Interviewer: A cysteine on a strand, next to a helical surface, marks this site on the bacterial enzyme (4S)-4-hydroxy-5-phosphonooxypentane-2,3-dione isomerase. The binder is a nanobody, numbered sequentially along its chain.

The target sequence: MYAVTVRFEINPETADAFLDLMRQNARASVRDEPGCHQFDVCTDADRPGEVFLYEIYDDRAAFEAHLTTAHFISFEAASAPFVSDKQVQCFARVDQ

The starting nanobody: QVQLVESGGGLVQAGGSLRLSCAASGSISRILLMGWYRQAPGKQRELVAVISNVGTTIYADSVEGRSTISSDNAKNTVYLQLSSLKPEDTAVYYCNADLWLESNENQLYDYWGQGTQVTVSS

Here is the predicted structure of the unmutated complex.
């Protein structure tokens, strides 16, 4: 298993629009990618400008395949104006 | 650090052609996906074309048949040939790359260029 965490800083005033795009990407990832097993979208009402993703893939190759999907590319294009910071961290070992 | 520099934008007549280029510089381990997005005034940023490190290409429907994306991996450069240009192709065109840095292959980095203006007159 290969884990990916993503931390977004977004404009709180447009958070609903960002989250609508993100939920579409998350659902498509789990539905349409055999190598994507989990895609959690995490938020906290006390921090409305922060969004955290927890993603589980078969391996690094499955994560790299995710980046070439139509749903990810569409999400990245549409969401870019809402995002002030993005950090993507990858973990090669997942103890479950 | 990584820098993406676009060039080739400008003013062109409808029916004309342009070639855009984007060069990535810095301590890059590997570029996974590189390509072009555009944003017209008052619209969302949209895909134009992307190319992966294995040569897979994806085009937006609005430019399919009128565009060709290609890469020169030795120069970390992507090219977009646009032809049969229409006034609705007028936008700022942004280069984007998803990549691994030599210093840290446990973080994926996403870089955007500053954009290049394309204006298509009737």
């Amino acid at each position: 298993m290969y884990a990916v965490t993503v931390r977004f800083e977004i404009n709180p005033e447009t958070a609903d629009a960002f989250l609508d795009l993100m939920r579409q990407n998350a659902r498509a990832s789990v539905r349409d990618e055999p190598g994507c097993h989990q895609f959690d979208v995490c938020t906290d009402a006390d921090r409305p400008g922060e969004v955290f993703l927890y993603e589980i893939y078969d391996d690094r190759a499955a994560f790299e395949a995710h980046l070439t999907t139509a749903h990810f590319i569409s999400f990245e294009a549409a969401s870019a104006p809402f995002v002030s910071d993005k950090q993507v961290q990858c973990f090669a070992r997942v103890d479950q | 650090q990584v820098q993406l520099v676009e060039s080739g934008g400008g003013l062109v007549q409808a029916g004309g052609s342009l070639r855009l280029s984007c060069a990535a510089s810095g301590s890059i381990s590997r570029i996974l996906l590189m390509g072009w997005y555009r944003q017209a005034p008052g619209k969302q940023r949209e895909l134009v074309a992307v190319i992966s490190n294995v040569g897979t290409t994806i085009y937006a429907d609005s430019v399919e048949g009128r565009s060709t994306i290609s890469s020169d991996n030795a120069k970390n450069t992507v090219y977009l040939q646009l032809s049969s240009l229409k006034p609705e192709d007028t936008a700022v065109y942004y280069c984007n790359a998803d990549l691994w840095l030599e210093s840290n292959e446990n973080q994926l980095y996403d870089y955007w260029g500053q954009g290049t203006q394309v204006t298509v007159s009737s």

How do they meet?

Designer: Every structure and outcome here is a computed prediction, and none is a laboratory measurement. The binder's CDR3 pairs its backbone with that cysteine, Cys90, and with target Val88, while CDR1 and the framework lie against the helices.

Interviewer: Take binder Arg30 to Asn, in CDR1. The arginine forms a salt bridge with target Glu64 but sits near target Arg60.

Designer: Predicted binding is about the same, so the parent sequence, our best so far, stays. Asn30 makes no lasting contact. Losing an attraction and a repulsion together may roughly cancel.

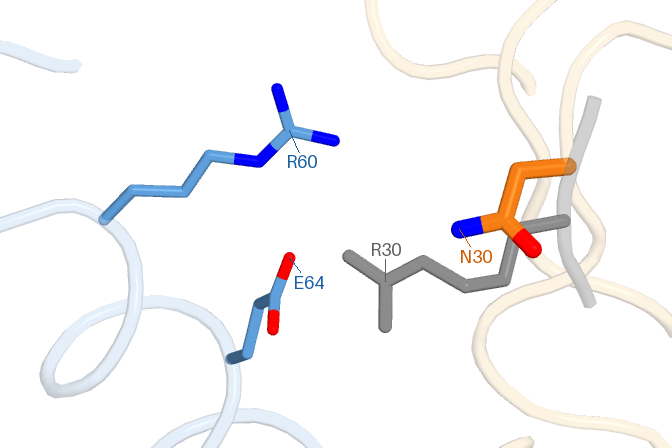
Arg30 to Asn beside target Arg60 and Glu64, with the old side chain gray, the new one orange and target residues blue. In every panel, a dashed line is a polar contact in that particular model; a bond that most other predictions lack is treated as absent in the text.

Interviewer: What about binder Ser52 to Val, in CDR2? The serine only grazes target Thr68.

Designer: That design is predicted to bind worse. Val52 rests against Thr68, but binder Leu108 loses target Leu67. Extra bulk here may disturb the fit elsewhere.

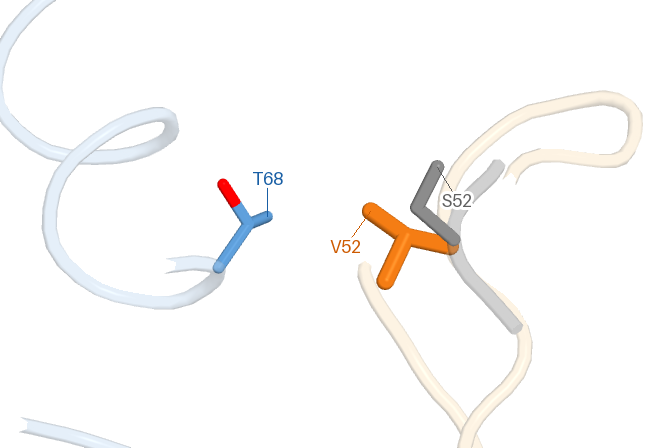
Ser52 to Val beside target Thr68.

Interviewer: And binder Ser52 to Arg with Asn96 to Leu, in CDR3? The old residues just brush target Thr68 and Glu76, respectively.

Designer: The pair is predicted to destabilize the complex. Arg52 leans on Thr68, and Leu96 still hardly reaches Glu76. Binder Asp110 gains a salt bridge with target Lys86, but Leu108 again loses Leu67. Crowding at 52 is plausible, though the replacements are not separated.

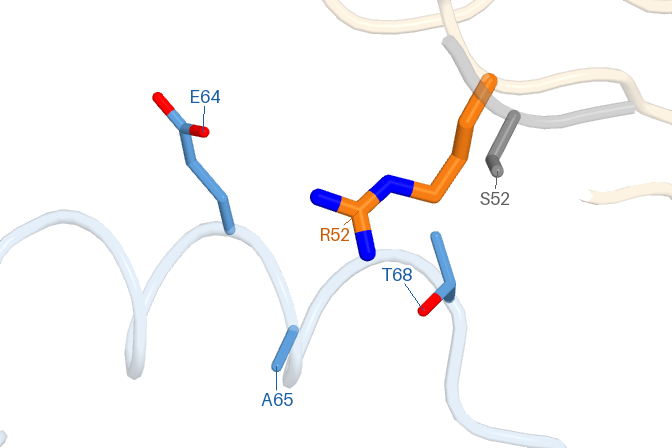
Ser52 to Arg with target Glu64, Ala65 and Thr68.

Interviewer: Binder Asp98, in CDR3, lies close to target Glu76. What does Asp98 to Leu do?

Designer: It is predicted to bind better, and this design becomes the parent sequence. Leu98 packs against target Phe72, although binder Gln107 leaves target Gln89. The likely benefit is trading repulsion between acids for a nonpolar contact with an aromatic ring.

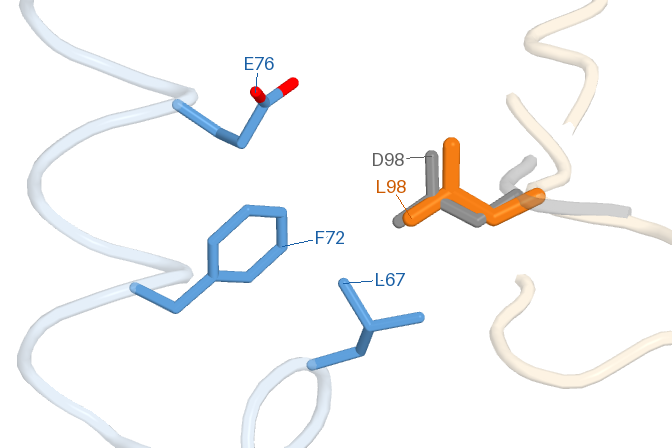
Asp98 to Leu among target Leu67, Phe72 and Glu76.

Interviewer: Consider binder Leu33 to Tyr with Leu108 to Phe. Leu33, in CDR1, touches target Ile73. Leu108, in CDR3, sits among target Phe63, Leu67 and Val88, with a backbone hydrogen bond to Val88.

Designer: Together they are predicted to bind worse. Both rings keep those packing partners, but the backbone bond goes. Binder Leu98 also loses target Phe72, and binder Trp100 loses Cys90. Either ring, or both, may be too bulky.

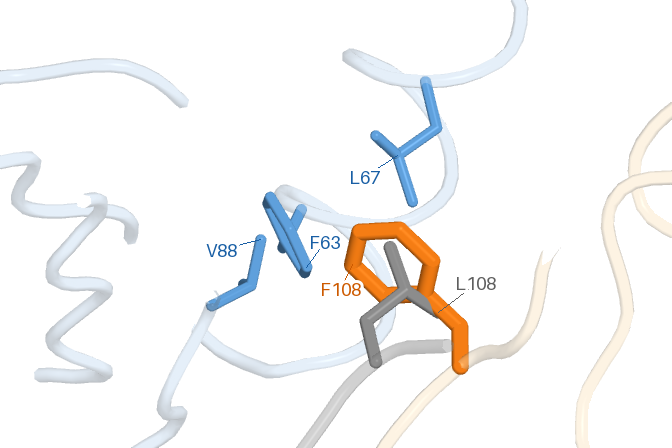
Leu108 to Phe among target Phe63, Leu67 and Val88.

Interviewer: In this parent sequence, binder Ser52 rests on target Thr68. How does Ser52 to Trp fare?

Designer: It is predicted to destabilize the complex severely. Trp52 still meets Thr68, and contacts appear with target Ala78 and Lys86, but binder Leu33 and Val50 lose target Ile73. Valine, arginine and tryptophan all exceed serine in size, which suggests room is limited.

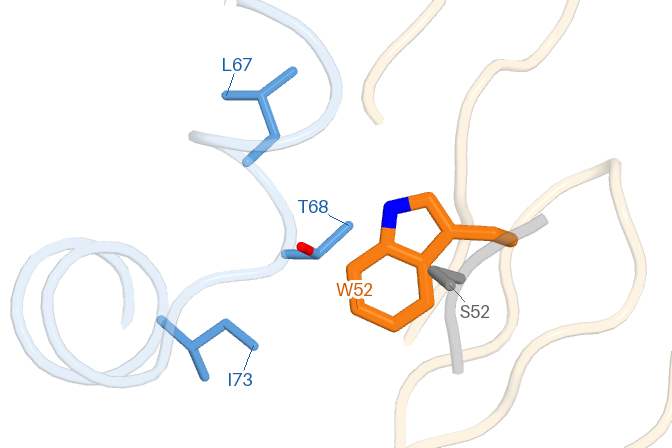
Ser52 to Trp near target Leu67, Thr68 and Ile73.

Interviewer: What of binder Leu33 to Trp, where the leucine touches target Ile73?

Designer: This design is predicted to bind far worse. Trp33 keeps Ile73 and hydrogen bonds to the backbone of target Leu67, yet binder Leu98 loses Phe72 and Leu108 loses its backbone bond to Val88. The design containing Tyr33 shares both losses, so a large ring here may displace CDR3.

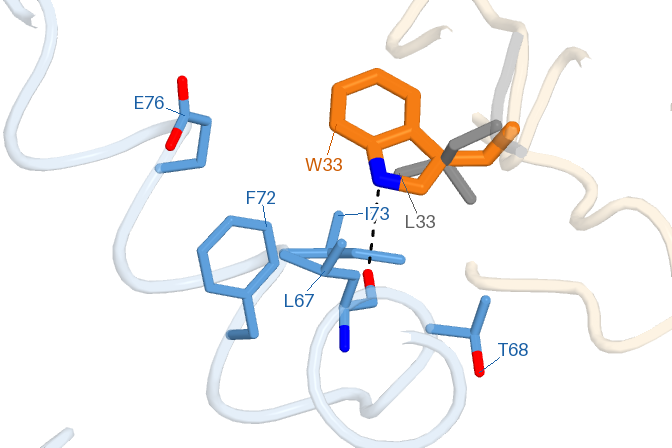
Leu33 to Trp among target Leu67, Thr68, Phe72, Ile73 and Glu76.

Interviewer: Binder Trp100, in CDR3, lies against target Arg60, Phe63 and Cys90 and hydrogen bonds to Glu64. What happens with Trp100 to Pro?

Designer: The replacement is predicted to destabilize the complex greatly. Pro100 holds no steady contact, and binder Leu98 and Leu108 lose Phe72 and Leu67, respectively. Proline probably cannot cover the surface that the broad indole ring does, and it constrains the backbone.

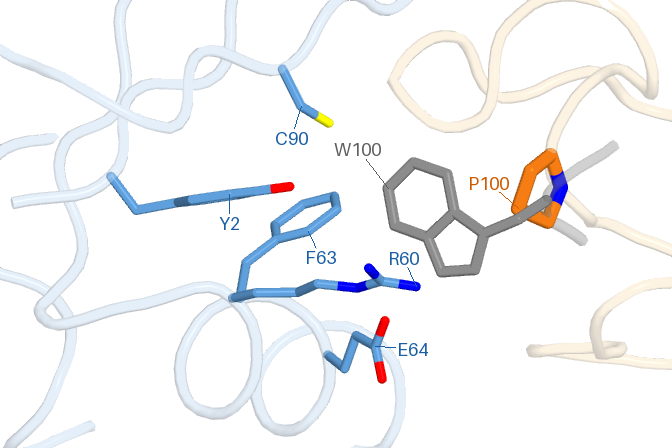
Trp100 to Pro with target Tyr2, Arg60, Phe63, Glu64 and Cys90.

Interviewer: Now binder Asn53 to Asp with Glu105 to Pro. Asn53, in CDR2, has no regular partner on the target, while Glu105, in CDR3, forms a salt bridge with target Arg60.

Designer: The combination is predicted to stabilize the complex, and both replacements enter the parent sequence. Asp53 remains out of contact, and the backbone of Pro105 hydrogen bonds to Arg60. Binder Leu32 moves from target Glu64 to Leu67, binder Leu33 moves from Ile73 to Glu76, and framework Tyr37 bonds to the backbone of target Ala77. Proline may stiffen the loop in a useful shape, but neither replacement can take sole credit.

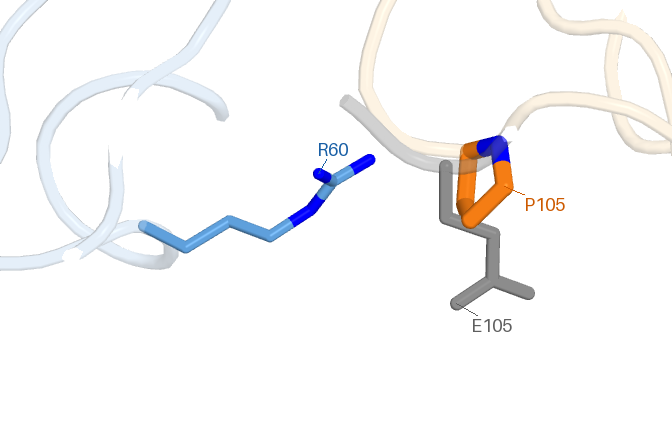
Glu105 to Pro beside target Arg60.

Interviewer: And binder Leu108 to Pro? The leucine currently touches target Leu67 and Val88.

Designer: That one is predicted to bind much worse. The nanobody shifts position, with Pro108 meeting target Phe63 and Leu67 but leaving Val88. Proline is shorter and lacks a backbone amide hydrogen, which probably suits a place beside a strand poorly.

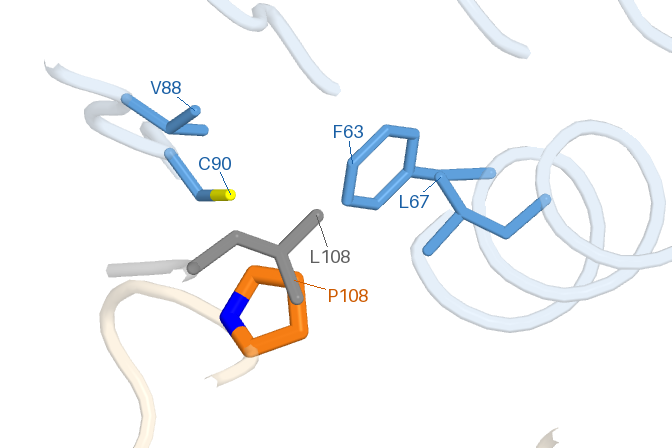
Leu108 to Pro with target Phe63, Leu67, Val88 and Cys90.

Interviewer: Binder Ser103, in CDR3, has no persistent target contact. What about Ser103 to Asn?

Designer: Predicted binding is essentially unchanged, and the parent sequence keeps serine. Asn103 finds no partner either, which probably explains the indifference.

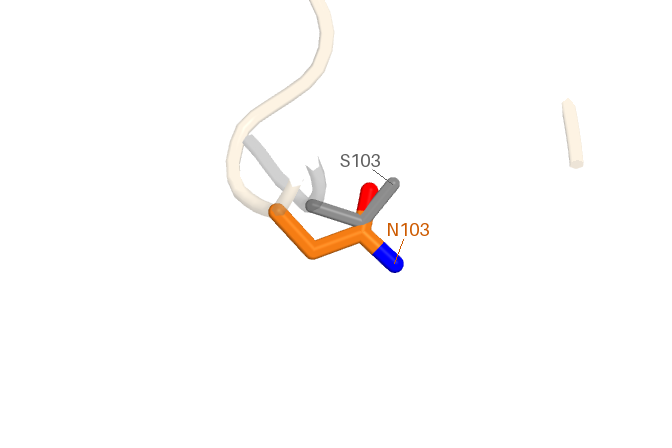
Ser103 to Asn, with no target residue near enough to draw.

Interviewer: How about binder Leu108 to His, again starting from contacts with target Leu67 and Val88?

Designer: Histidine is predicted to destabilize the complex. It keeps Val88 and hydrogen bonds to target Lys86, but gives up Leu67, while binder Trp100 comes off Arg60. New polar contacts, including ones from binder Asn106 and Gln107, apparently do not repay the lost packing.

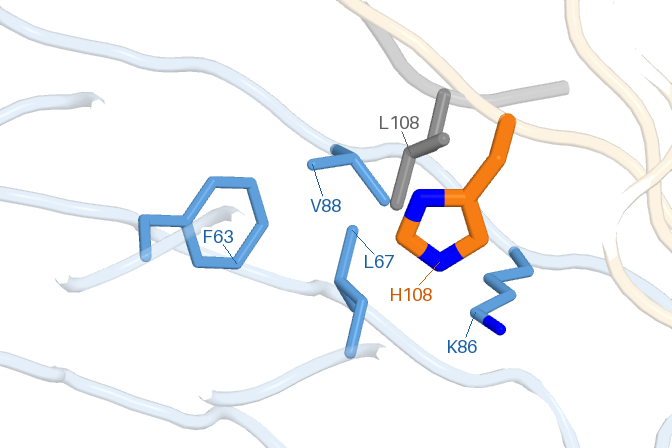
Leu108 to His among target Phe63, Leu67, Lys86 and Val88.

Interviewer: Take binder Val50 to Asn with Trp100 to Asp. Val50, in CDR2, touches target Ala77, and Trp100 covers target Arg60, Phe63 and Cys90.

Designer: The design is predicted to bind far worse. Its placement on the target is too uncertain to describe contacts. Both replacements put polar groups where nonpolar surface was packed, a likely cause, though their shares are unknown.

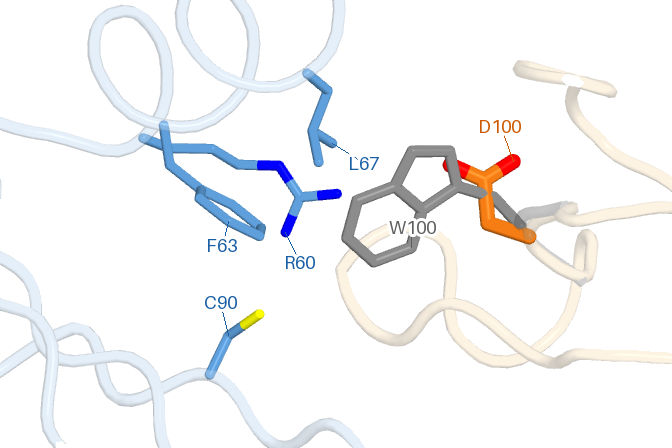
Trp100 to Asp, laid onto the parent sequence's pose, with target Arg60, Phe63, Leu67 and Cys90.

Interviewer: Binder Leu32, in CDR1, leans on target Leu67. What follows from Leu32 to Asn?

Designer: It is predicted to bind better and joins the parent sequence. Asn32 still touches Leu67, and binder Leu98 drops a contact with target Glu76. These contacts do not explain the gain.

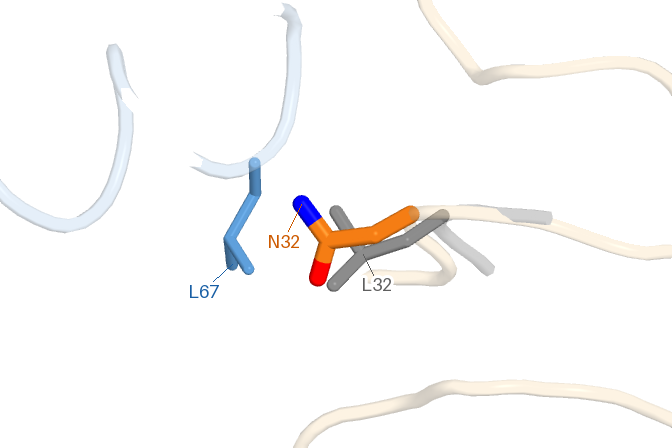
Leu32 to Asn beside target Leu67.

Interviewer: Consider binder Val54 to Tyr with Leu108 to Lys. Val54, in CDR2, touches target Thr68. Leu108 now meets target Phe63, Leu67 and Val88, including the backbone bond.

Designer: They are predicted to destabilize the complex sharply. Tyr54 keeps Thr68, but Lys108 has no stable contact, the nanobody shifts, and binder Arg30 loses its salt bridge to Glu64. A charge probably fits that nonpolar patch badly, although the tyrosine may contribute.

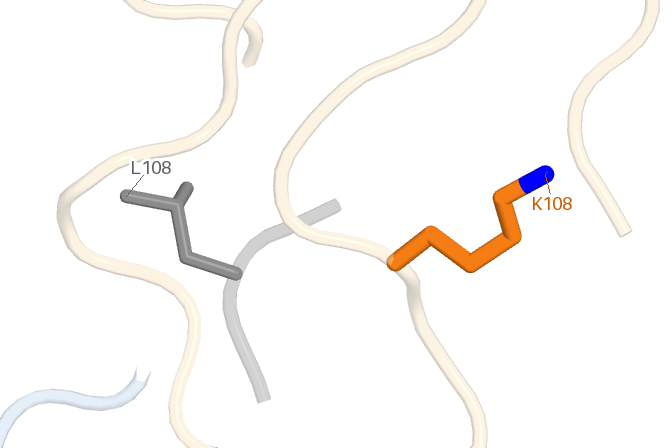
Leu108 to Lys, with the old binder laid onto the new pose and no target residue near enough to draw.

Interviewer: Binder Asp110, in CDR3, forms a salt bridge with target Lys86 while sitting near target Glu76. And Asp110 to Asn?

Designer: The complex is predicted to be about as stable, so aspartate stays. Asn110 gives up Lys86 and hydrogen bonds to Glu76. Relief from repulsion may offset the lost bridge.

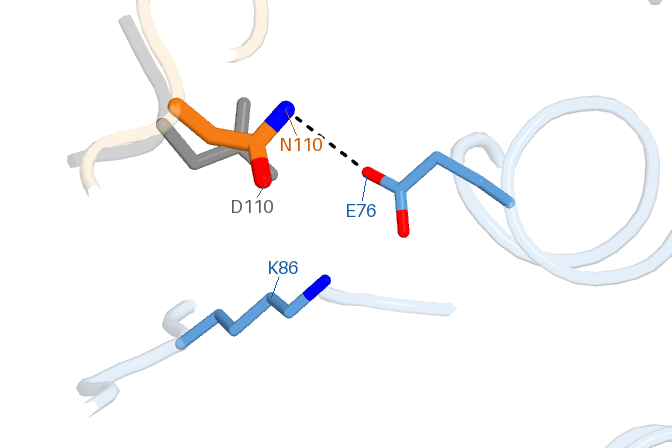
Asp110 to Asn with target Glu76 and Lys86.

Interviewer: What about binder Val50 to Thr with Thr56 to Ala? These CDR2 residues rest on target Ala77 and Ile73, respectively.

Designer: This pair is predicted to bind worse. Both new residues merely skim Ile73. Binder Leu33 regains Ile73, but Ser52 loses it, and Tyr37 loses target Pro81 and its bond to Ala77. Together the replacements probably loosen packing along the helix.

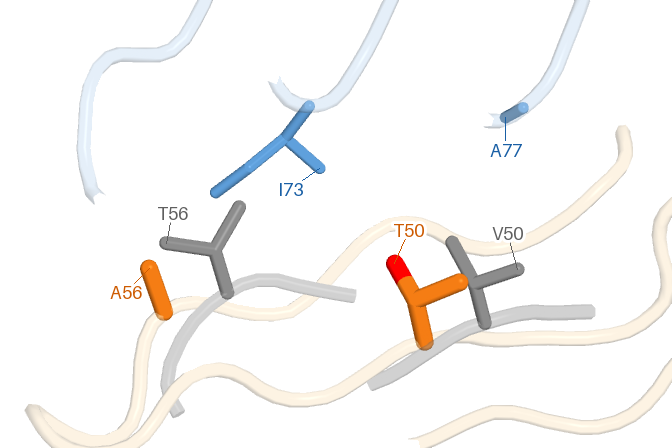
Val50 to Thr and Thr56 to Ala with target Ile73 and Ala77.

Interviewer: And binder Asn32 to Tyr with Asp110 to Ser? Asn32 touches target Leu67, and Asp110 pairs with target Lys86 near Glu76.

Designer: They are predicted to destabilize the complex. Tyr32 spreads over target Glu64, Leu67 and Thr68, while Ser110 falls out of contact. Unlike asparagine, serine gains nothing in exchange for the bridge, which may matter, but so may the tyrosine's bulk.

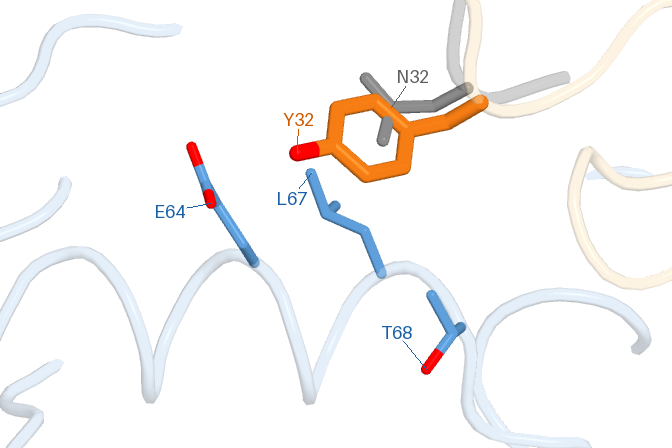
Asn32 to Tyr with target Glu64, Leu67 and Thr68.

Interviewer: Binder Leu33 now lies against target Glu76. What does Leu33 to Ile do?

Designer: It is predicted to bind about equally well, so leucine stays. Ile33 touches target Phe72, Ile73 and Glu76, and binder Ile58 gains target Ala77. A similarly sized aliphatic side chain seems tolerated, though its added contacts bring no clear benefit.

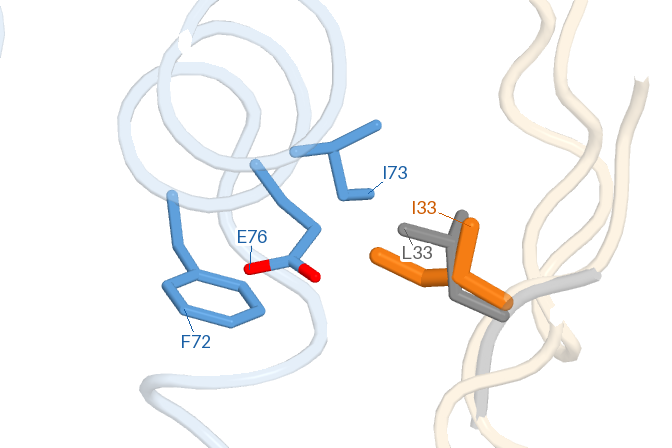
Leu33 to Ile with target Phe72, Ile73 and Glu76.

Interviewer: Which design is best overall?

Designer: The one carrying Leu32 to Asn, Asn53 to Asp, Asp98 to Leu and Glu105 to Pro. It is predicted to bind far better than the start, with a confidently modelled interface.

Its sequence: QVQLVESGGGLVQAGGSLRLSCAASGSISRINLMGWYRQAPGKQRELVAVISDVGTTIYADSVEGRSTISSDNAKNTVYLQLSSLKPEDTAVYYCNALLWLESNPNQLYDYWGQGTQVTVSS

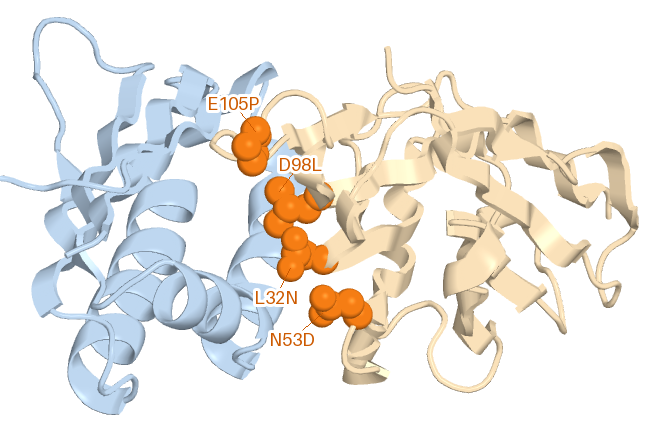
The whole final complex, with the target pale blue, the binder pale orange and side chains that differ from the start as orange spheres.

Interviewer: So what does this target want from a binder?

Designer: The predictions favor a nonpolar CDR3 core: leucine at 98 against target Phe72, tryptophan at 100 across target Arg60, Phe63, Leu67 and Cys90, and leucine at 108 among target Phe63, Leu67 and Val88. Backbone bonds from binder Asn106 and Leu108 tie that core to the strand. Along the helices, they favor keeping the binder's small Ser52, a medium aliphatic residue at 33, and Val50 with Thr56, while Tyr37 adds framework contact. Asn32 is favored for unclear reasons, and Asp53 and Pro105 are supported only as a pair.

Interviewer: And what should a binder avoid?

Designer: The predictions disfavor bulk at binder position 52, large rings at 33, an acid at 98 and the loss of Trp100. Every design replacing Leu108, whether with an aromatic, polar, charged or proline residue, is predicted to bind worse. Salt bridges from binder 30 and 110 look negotiable, since asparagine does about as well at either, perhaps because each also sits near a like charge on the target.